Side-chain changes in a nanobody against a RelE/ParE family toxin

A loop proline sits amid this binding site, with a lysine and a glutamine just before it and hydrophobic helix residues nearby. The target is a type II toxin-antitoxin system RelE/ParE family toxin from Phyllobacteriaceae, and the binder is a nanobody.

Target sequence: MRDVVWSDEALDDFDSAIYFVAKDSKRSADLIADRIERAVDFLADMPTGRLGRVHGTYERVVQKTPYIIAYTLSDAAVRIVRIIHSARDWPEGEWPAE

Starting nanobody: QVQLVESGGGMVQPGGSLRLSCAASGFTFEDSSLSWVRRAPGKGPEWVSTINFLEDFTNYADSVKGRFTISRDNAKNTLYLQMNSLKPEDTALYYCAALLPDETSLHWGQGTQVTVSS

In silico complex, binder last:
């Protein structure tokens, strides 16, 4: 079983996401936080994400949320690189052609 | 095959209202996170709103909060955006987007044009 390591960027992403949701619903913020944390713990046991858009990364949708975990793997660790809102934080190059 | 088809766009004067619809097919609509995203002329994409399946929880960009309302009708596989108090800066091509539970990329519609001018 791998250790979980959070980058500073991923911690900032997580805090920002939870703060943003909490402005509208504290209950939803708690549920989303719990779902993200459980998805991260699952990756430590079973890293089942898809190849990510950034070289060397993997991506996994957090079930029942609009959020995606971007992470890297080593023999010892799962490194959480970013927490991405699928529609808000998506890179501009992923938009459909006009 | 996933399909998203936006409709309800048009020309309206400042202060007016429009209701956008997005008809969805080819996936389990009720399990998907759904969003509206817009692209104004000469600008990059701007997130407008997302509706979660967590008790119909909704989020809005600050620029539209209080004026726009996102909703969904799972029985009709349709996403809505009610736009009130429209401003010229709301002029854009509006897309609906879906994040399927098993995918890490969005599915997008073709968009519907909203033009707010006097």
């Amino acid at each position: 079983m791998r250790d979980v390591v959070w980058s500073d960027e991923a911690l900032d992403d997580f805090d920002s996401a939870i703060y943003f949701v909490a402005k509208d619903s504290k209950r939803s913020a708690d549920l989303i936080a719990d779902r993200i944390e459980r998805a991260v713990d699952f990756l430590a046991d079973m890293p089942t994400g898809r190849l990510g858009r950034v070289h060397g990364t993997y991506e996994r949708v957090v079930q029942k949320t609009p959020y995606i975990i971007a992470y890297t793997l080593s023999d010892a660790a799962v490194r959480i690189v970013r927490i991405i809102h699928s529609a808000r934080d998506w890179p501009e190059g992923e938009w459909p052609a006009e | 095959q996933v399909q998203l088809v936006e409709s309800g766009g048009g020309m309206v004067q400042p202060g007016g209202s429009l209701r956008l619809s997005c008809a969805a097919s080819g996936f389990t609509f009720e399990d998907s996170s759904l969003s509206w995203v817009r692209r104004a002329p000469g600008k990059g994409p701007e997130w407008v709103s997302t509706i979660n399946f967590l008790e119909d929880f909704t989020n809005y960009a600050d620029s539209v909060k209080g004026r726009f309302t996102i909703s969904r009708d799972n029985a009709k596989n349709t996403l809505y955006l009610q736009m009130n108090s429209l401003k010229p800066e709301d002029t854009a091509l509006y897309y609906c987007a879906a994040l399927l539970p098993d995918e890490t990329s969005l599915h997008w519609g073709q968009g519907t044009q909203v033009t707010v001018s006097s």

Both the structures and the shifts in binding described here are computed, not measured. Numbering is sequential along each chain and follows no antibody scheme. Every variant alters the nanobody and is compared with the running best, initially the starting design.

1. The first variant changes F to H at position 57 in CDR2 and T to K at position 104 in CDR3. F57 rests on target helix residues V21 and S28, while T104 lies against target E59 and makes a backbone hydrogen bond with R53. The pair is predicted to weaken binding greatly, and no reliable complex emerges. Either a more polar ring or a positive charge near target R53 could be responsible.

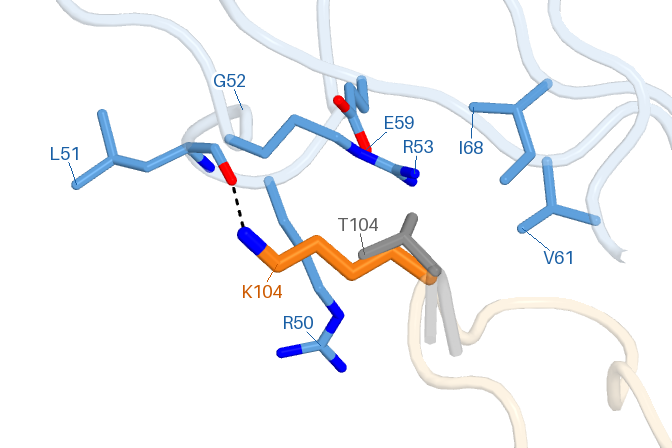
T to K at position 104 near target R53 and E59, with the old side chain gray, the new one orange and target residues blue. In every panel, a dashed line is a polar contact in that particular model; the text counts only contacts that most of the models share.

2. Next is L to Y at position 106, where the CDR3 leucine sits against target loop residues S86 and A87. This variant underperforms badly in silico and cannot be placed on the target with confidence. The larger, rigid ring probably does not fit the leucine's space.

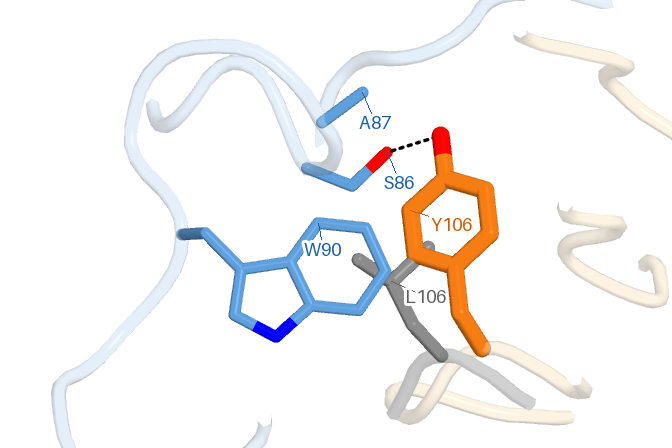
L to Y at position 106, with target S86, A87 and W90.

3. In CDR2, L to I at position 54 replaces a residue that only grazes target R35. Predicted binding is essentially unchanged. The isoleucine reaches target L31, R35 and K64, but that added contact brings no evident benefit.

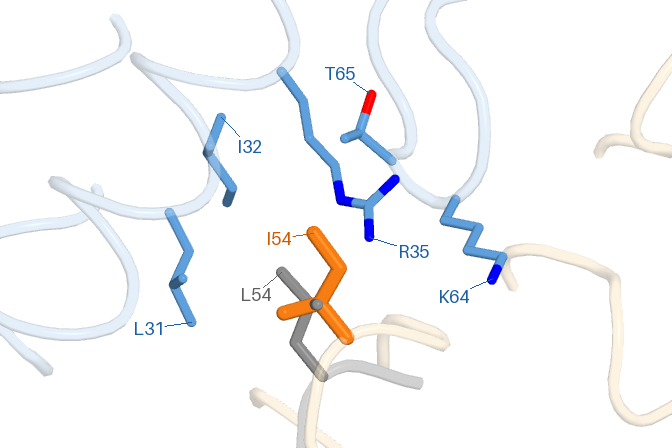
L to I at position 54, with target L31, R35 and K64.

4. Here L to D at position 54 accompanies P to S at position 101 in CDR3. The leucine skims target R35, and the proline has a backbone hydrogen bond with target Q63. The modelled interaction holds level. D54 forms a salt bridge with that arginine, perhaps offset by the cost of shedding water, and S101 keeps the backbone bond, which does not require proline.

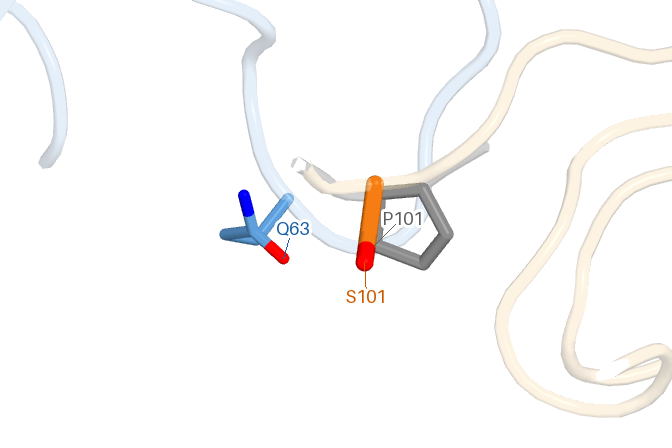
P to S at position 101, beside target Q63.

5. Two CDR2 changes follow, E to D at position 55 and N to G at position 59. E55 has no stable partner, whereas N59 touches target F20 and hydrogen-bonds to D24. The variant performs about the same in silico. D55 remains unengaged and G59 merely brushes the phenylalanine, suggesting that the asparagine's contacts are worth little.

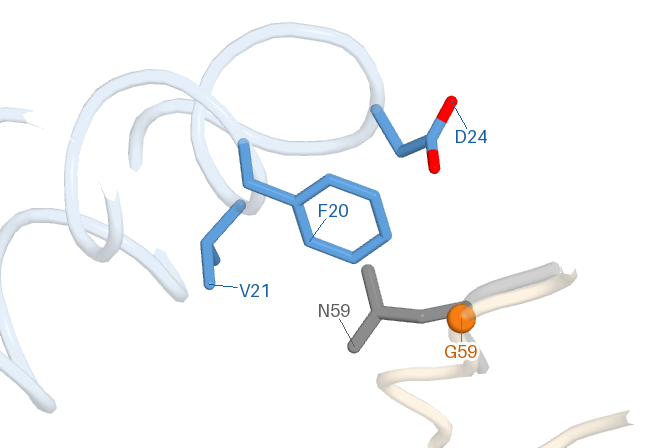
N to G at position 59, with target F20, V21 and D24.

6. This variant combines N to L at position 52 in CDR2 with P to E at position 101. N52 lightly touches target T65 and P66, and P101 has its backbone bond to target Q63. The combination is computed to be neutral. L52 settles against target I32, T65 and P66, and E101 hydrogen-bonds to the glutamine. Binder T50 loses target H85, however, so gains and losses may cancel.

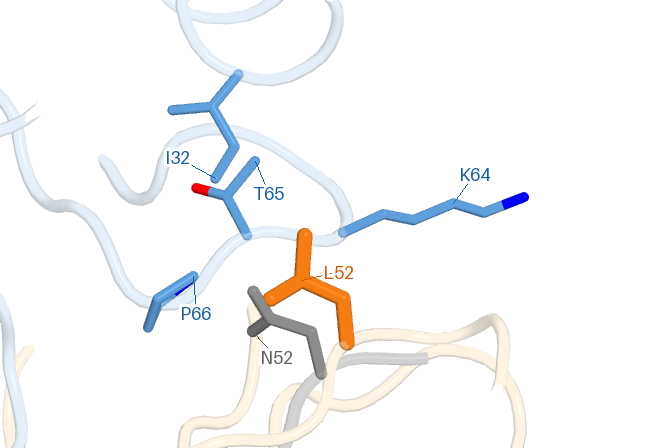
N to L at position 52, with target I32, T65 and P66.

7. Now N to F at position 52 comes with S to R at position 105 in CDR3. The asparagine is in faint contact with target T65 and P66, the serine with target R53. The modelled interaction gets stronger, and this becomes the running best. F52 lies against target I32, P66 and Y67, a largely nonpolar patch suited to an aromatic ring. R105 forms a salt bridge with target E59 and leans on target R53 despite their like charges. Either change could supply the gain.

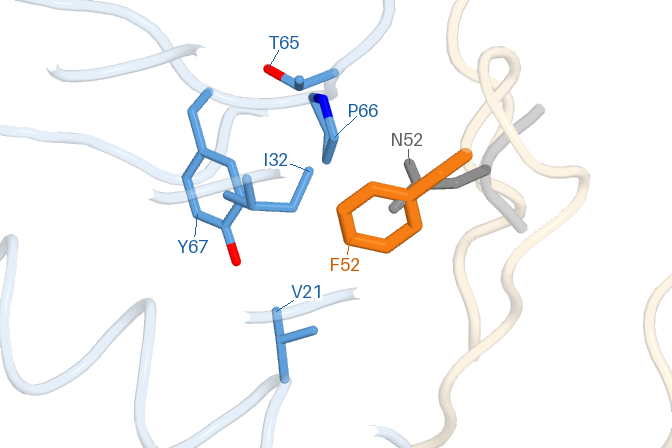
N to F at position 52, with target I32, P66 and Y67.

8. On that background come L to I at position 99 and R to H at position 105. In CDR3, L99 spans target V61, P66, I68 and S86, while R105 pairs with target E59. The changes are computed to be unfavorable. I99 retains only target V61 and S86, H105 just grazes target W90, and binder P101 loses its backbone bond. Reduced nonpolar contact and the missing salt bridge are both plausible causes.

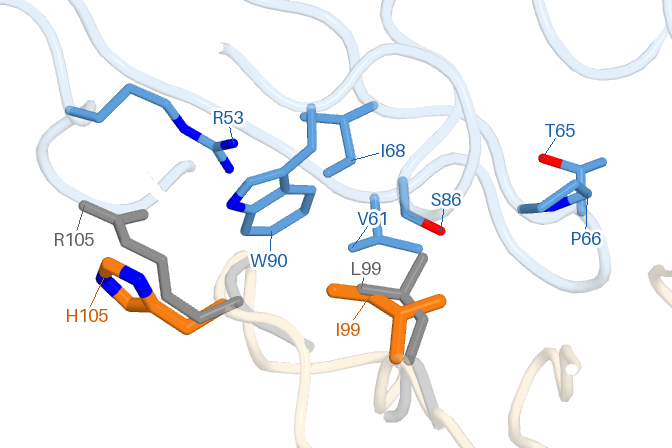
L to I at position 99 and R to H at position 105, with target R53, V61, P66 and W90.

9. The next pair is F to D at position 53 in CDR2 and L to G at position 100 in CDR3. F53 rests against target K64, and L100 hardly reaches target V61. This variant outperforms the running best in silico and replaces it. D53 makes a backbone hydrogen bond with target R35, G100 stays peripheral, and binder D102 gains a hydrogen bond to target Q63, though T104 loses one to target E59. Removing bulk from either loop may let it settle better.

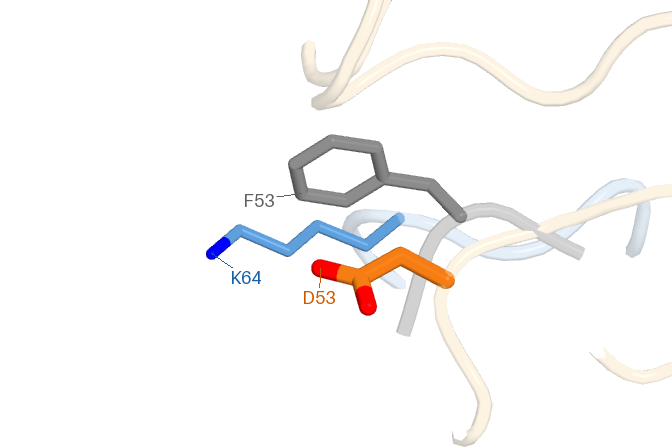
F to D at position 53, beside target K64.

10. Changing S to G at position 35 in CDR1 and G to N at position 100 alters residues that only skim target A87 and V61, respectively. Predicted binding weakens sharply, with no dependable docked arrangement. Such slight contacts do not explain the loss, which may involve loop conformation.

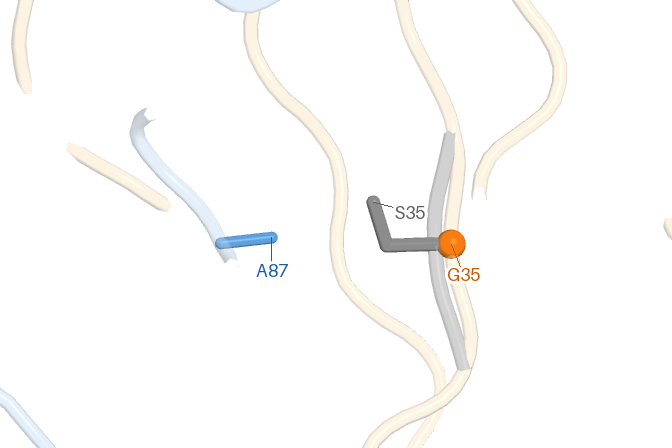
S to G at position 35 near target A87, with the variant laid onto the earlier design's pose.

11. Within CDR1, D to S at position 31 joins S to R at position 33. D31 has a salt bridge with target K64, and S33 sits on target P66. The modelled interaction gets much weaker. S31 has no lasting contact. R33 touches target T65 and P66 and hydrogen-bonds to the threonine's backbone, but binder T50 and L99 both lose the proline. The arginine may crowd them out, and the lost charge pair may add to the cost.

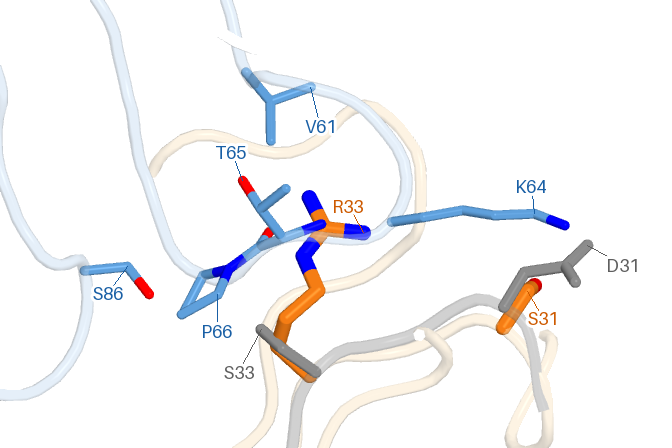
D to S at position 31 and S to R at position 33, with target K64, T65 and P66.

12. This variant makes L to T at position 54 and R to S at position 105. In the running best, L54 lies along target S28, L31 and R35, while R105 touches target R53 and here pairs with target E94. The result is computed to be strongly unfavorable. Neither new residue holds a contact, and binder E55 loses its salt bridge to target R27. The shorter side chains probably lack the reach, though their effects cannot be separated.

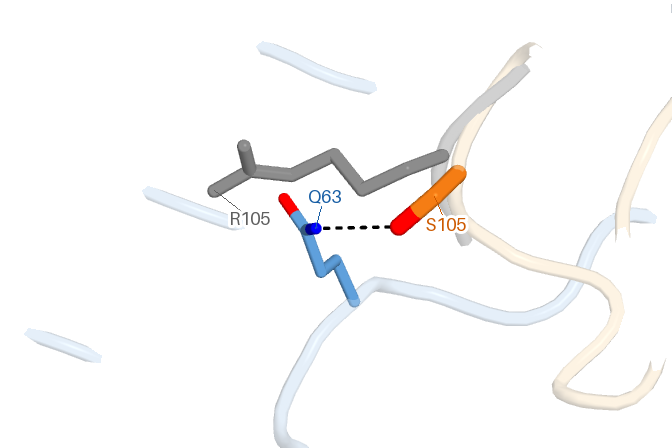
R to S at position 105, with target Q63 and the old binder laid onto the new pose.

13. A single change, D to A at position 53, replaces the residue whose backbone bonds to target R35. It is predicted to strengthen binding and is carried forward. Binder A53 and L54 now both touch target K64 and make backbone-to-backbone hydrogen bonds with it, and F52 regains target Y67. A small, neutral side chain seems to let the main chains meet, outweighing the loss of binder D31's salt bridge and D102's bond to target Q63.

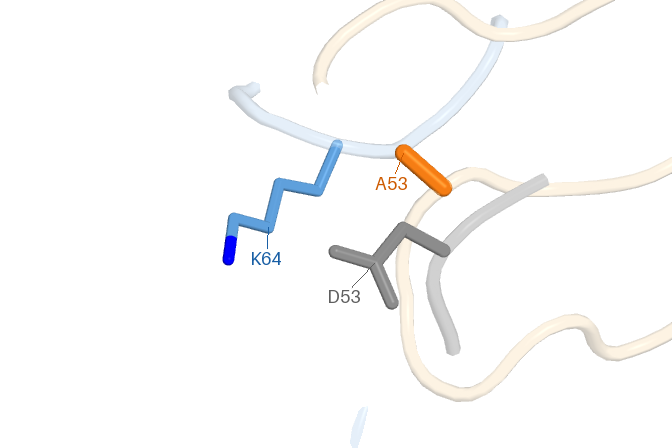
D to A at position 53, beside target K64.

14. In CDR2, T to Y at position 50 replaces a threonine that touches target P66 and H85. The variant underperforms by a wide margin in silico. Y50 keeps both contacts and adds a hydrogen bond to the histidine, but binder W47 and L106 come away from target A87. The ring may wedge the surfaces apart there, despite contacts gained elsewhere.

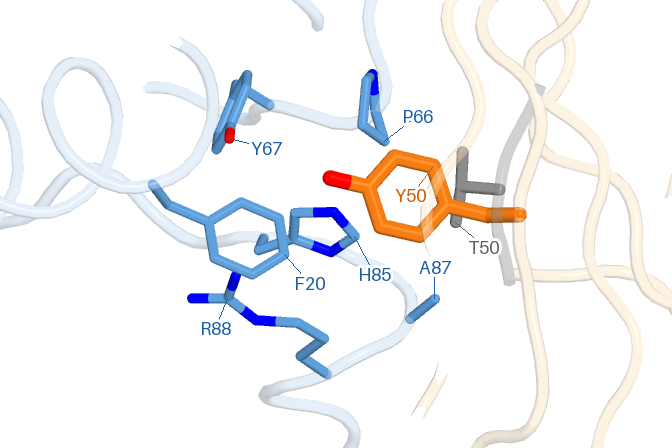
T to Y at position 50, with target P66, H85 and A87.

15. Here A to Y at position 53 is paired with L to F at position 106. A53 is bonded to the backbone of target K64, and L106 nestles against target S86, A87 and W90. The pair is predicted to weaken binding severely, leaving no trustworthy pose. Crowding is plausible at either site, and would agree with the earlier tyrosine at 106.

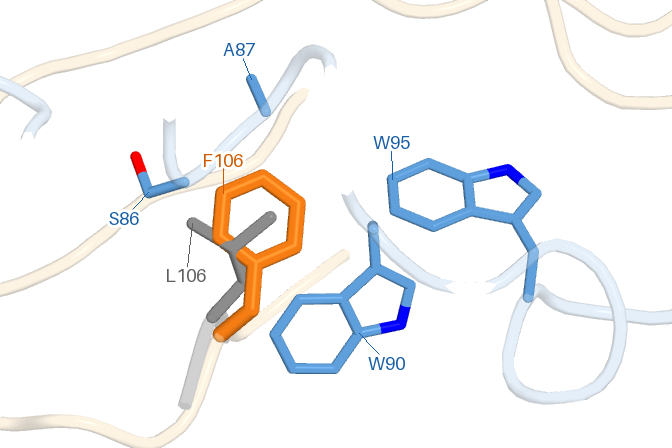
L to F at position 106, with target S86, A87 and W90.

16. The same alanine, lying against target K64, is now changed alone, A to W at position 53. The modelled interaction gets far weaker. W53 contacts target R35 and K64, but binder L99 loses target V61 and P101 loses its bond to target Q63. Bulk in CDR2 appears to shift the nanobody enough to loosen CDR3.

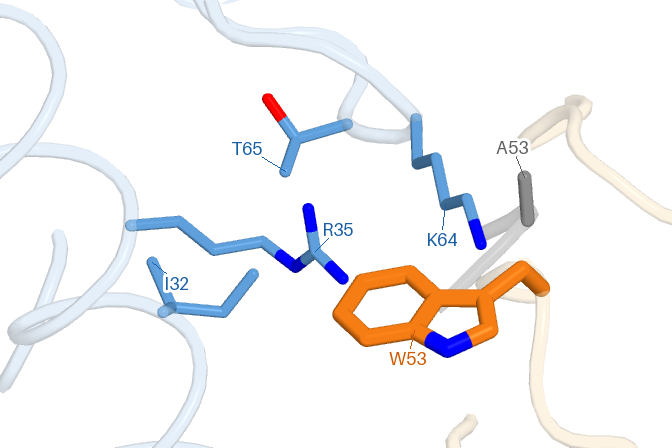
A to W at position 53, with target R35 and K64.

17. Neighbors in CDR3 change together, R to Y at position 105 and L to I at position 106. R105 engages target R53 and E59, and L106 meets target S86, A87 and W90. This variant underperforms in silico. Y105 still leans on target R53 but cannot form the salt bridge, and I106 misses target W90. Either loss could account for the result.

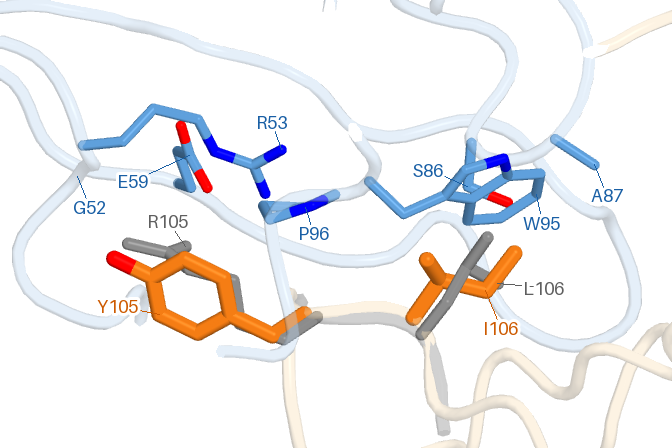
R to Y at position 105 and L to I at position 106, with target R53, E59, S86 and A87.

18. With N to L at position 59, the residue replaced is only loosely touching target F20 and D24. Predicted binding stays about level, and the running best stands. L59 rests on target F20 and V21 while binder F57 loses target D24 and S25, apparently an even trade.

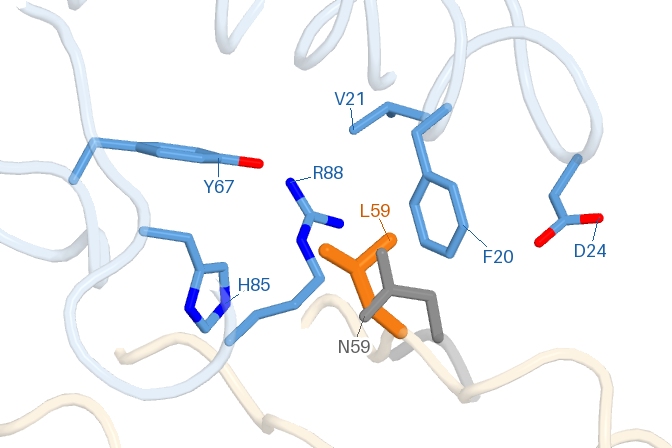
N to L at position 59, with target F20, V21 and D24.

The best design overall is variant 13, which far outperforms the start in silico and has a confidently predicted interface. It differs from the start by N to F at position 52, F to A at position 53, L to G at position 100 and S to R at position 105.

Final nanobody: QVQLVESGGGMVQPGGSLRLSCAASGFTFEDSSLSWVRRAPGKGPEWVSTIFALEDFTNYADSVKGRFTISRDNAKNTLYLQMNSLKPEDTALYYCAALGPDETRLHWGQGTQVTVSS

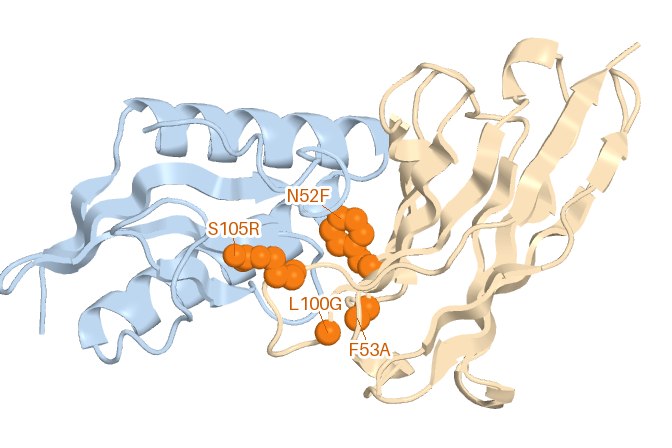
The whole final complex, with the target pale blue, the binder pale orange and side chains that differ from the start as orange spheres.

The predictions favor a close, largely nonpolar fit around target P66, supplied by binder S33, T50, F52 and L99, with compact residues at 33 and 50. They favor alanine at 53, where the CDR2 backbone can pair with that of target K64. Binder L54 and F57 cover the target's helical surface, and framework W47 meets target F20, A87 and R88. Position 59 is tolerant, as are 54, 55 and 101 for the changes tried on the starting design.

In CDR3, the preferred arrangement keeps backbone bonds to target R50, R53 and Q63, an arginine at 105 within reach of an acidic residue, and leucine at 106 against target S86, A87 and W90. Support for F52, L99, G100 and R105 comes only from paired changes. The clearest thing to avoid is a large aromatic side chain at 50, 53 or 106, since at each position one such change alone is predicted to weaken binding greatly.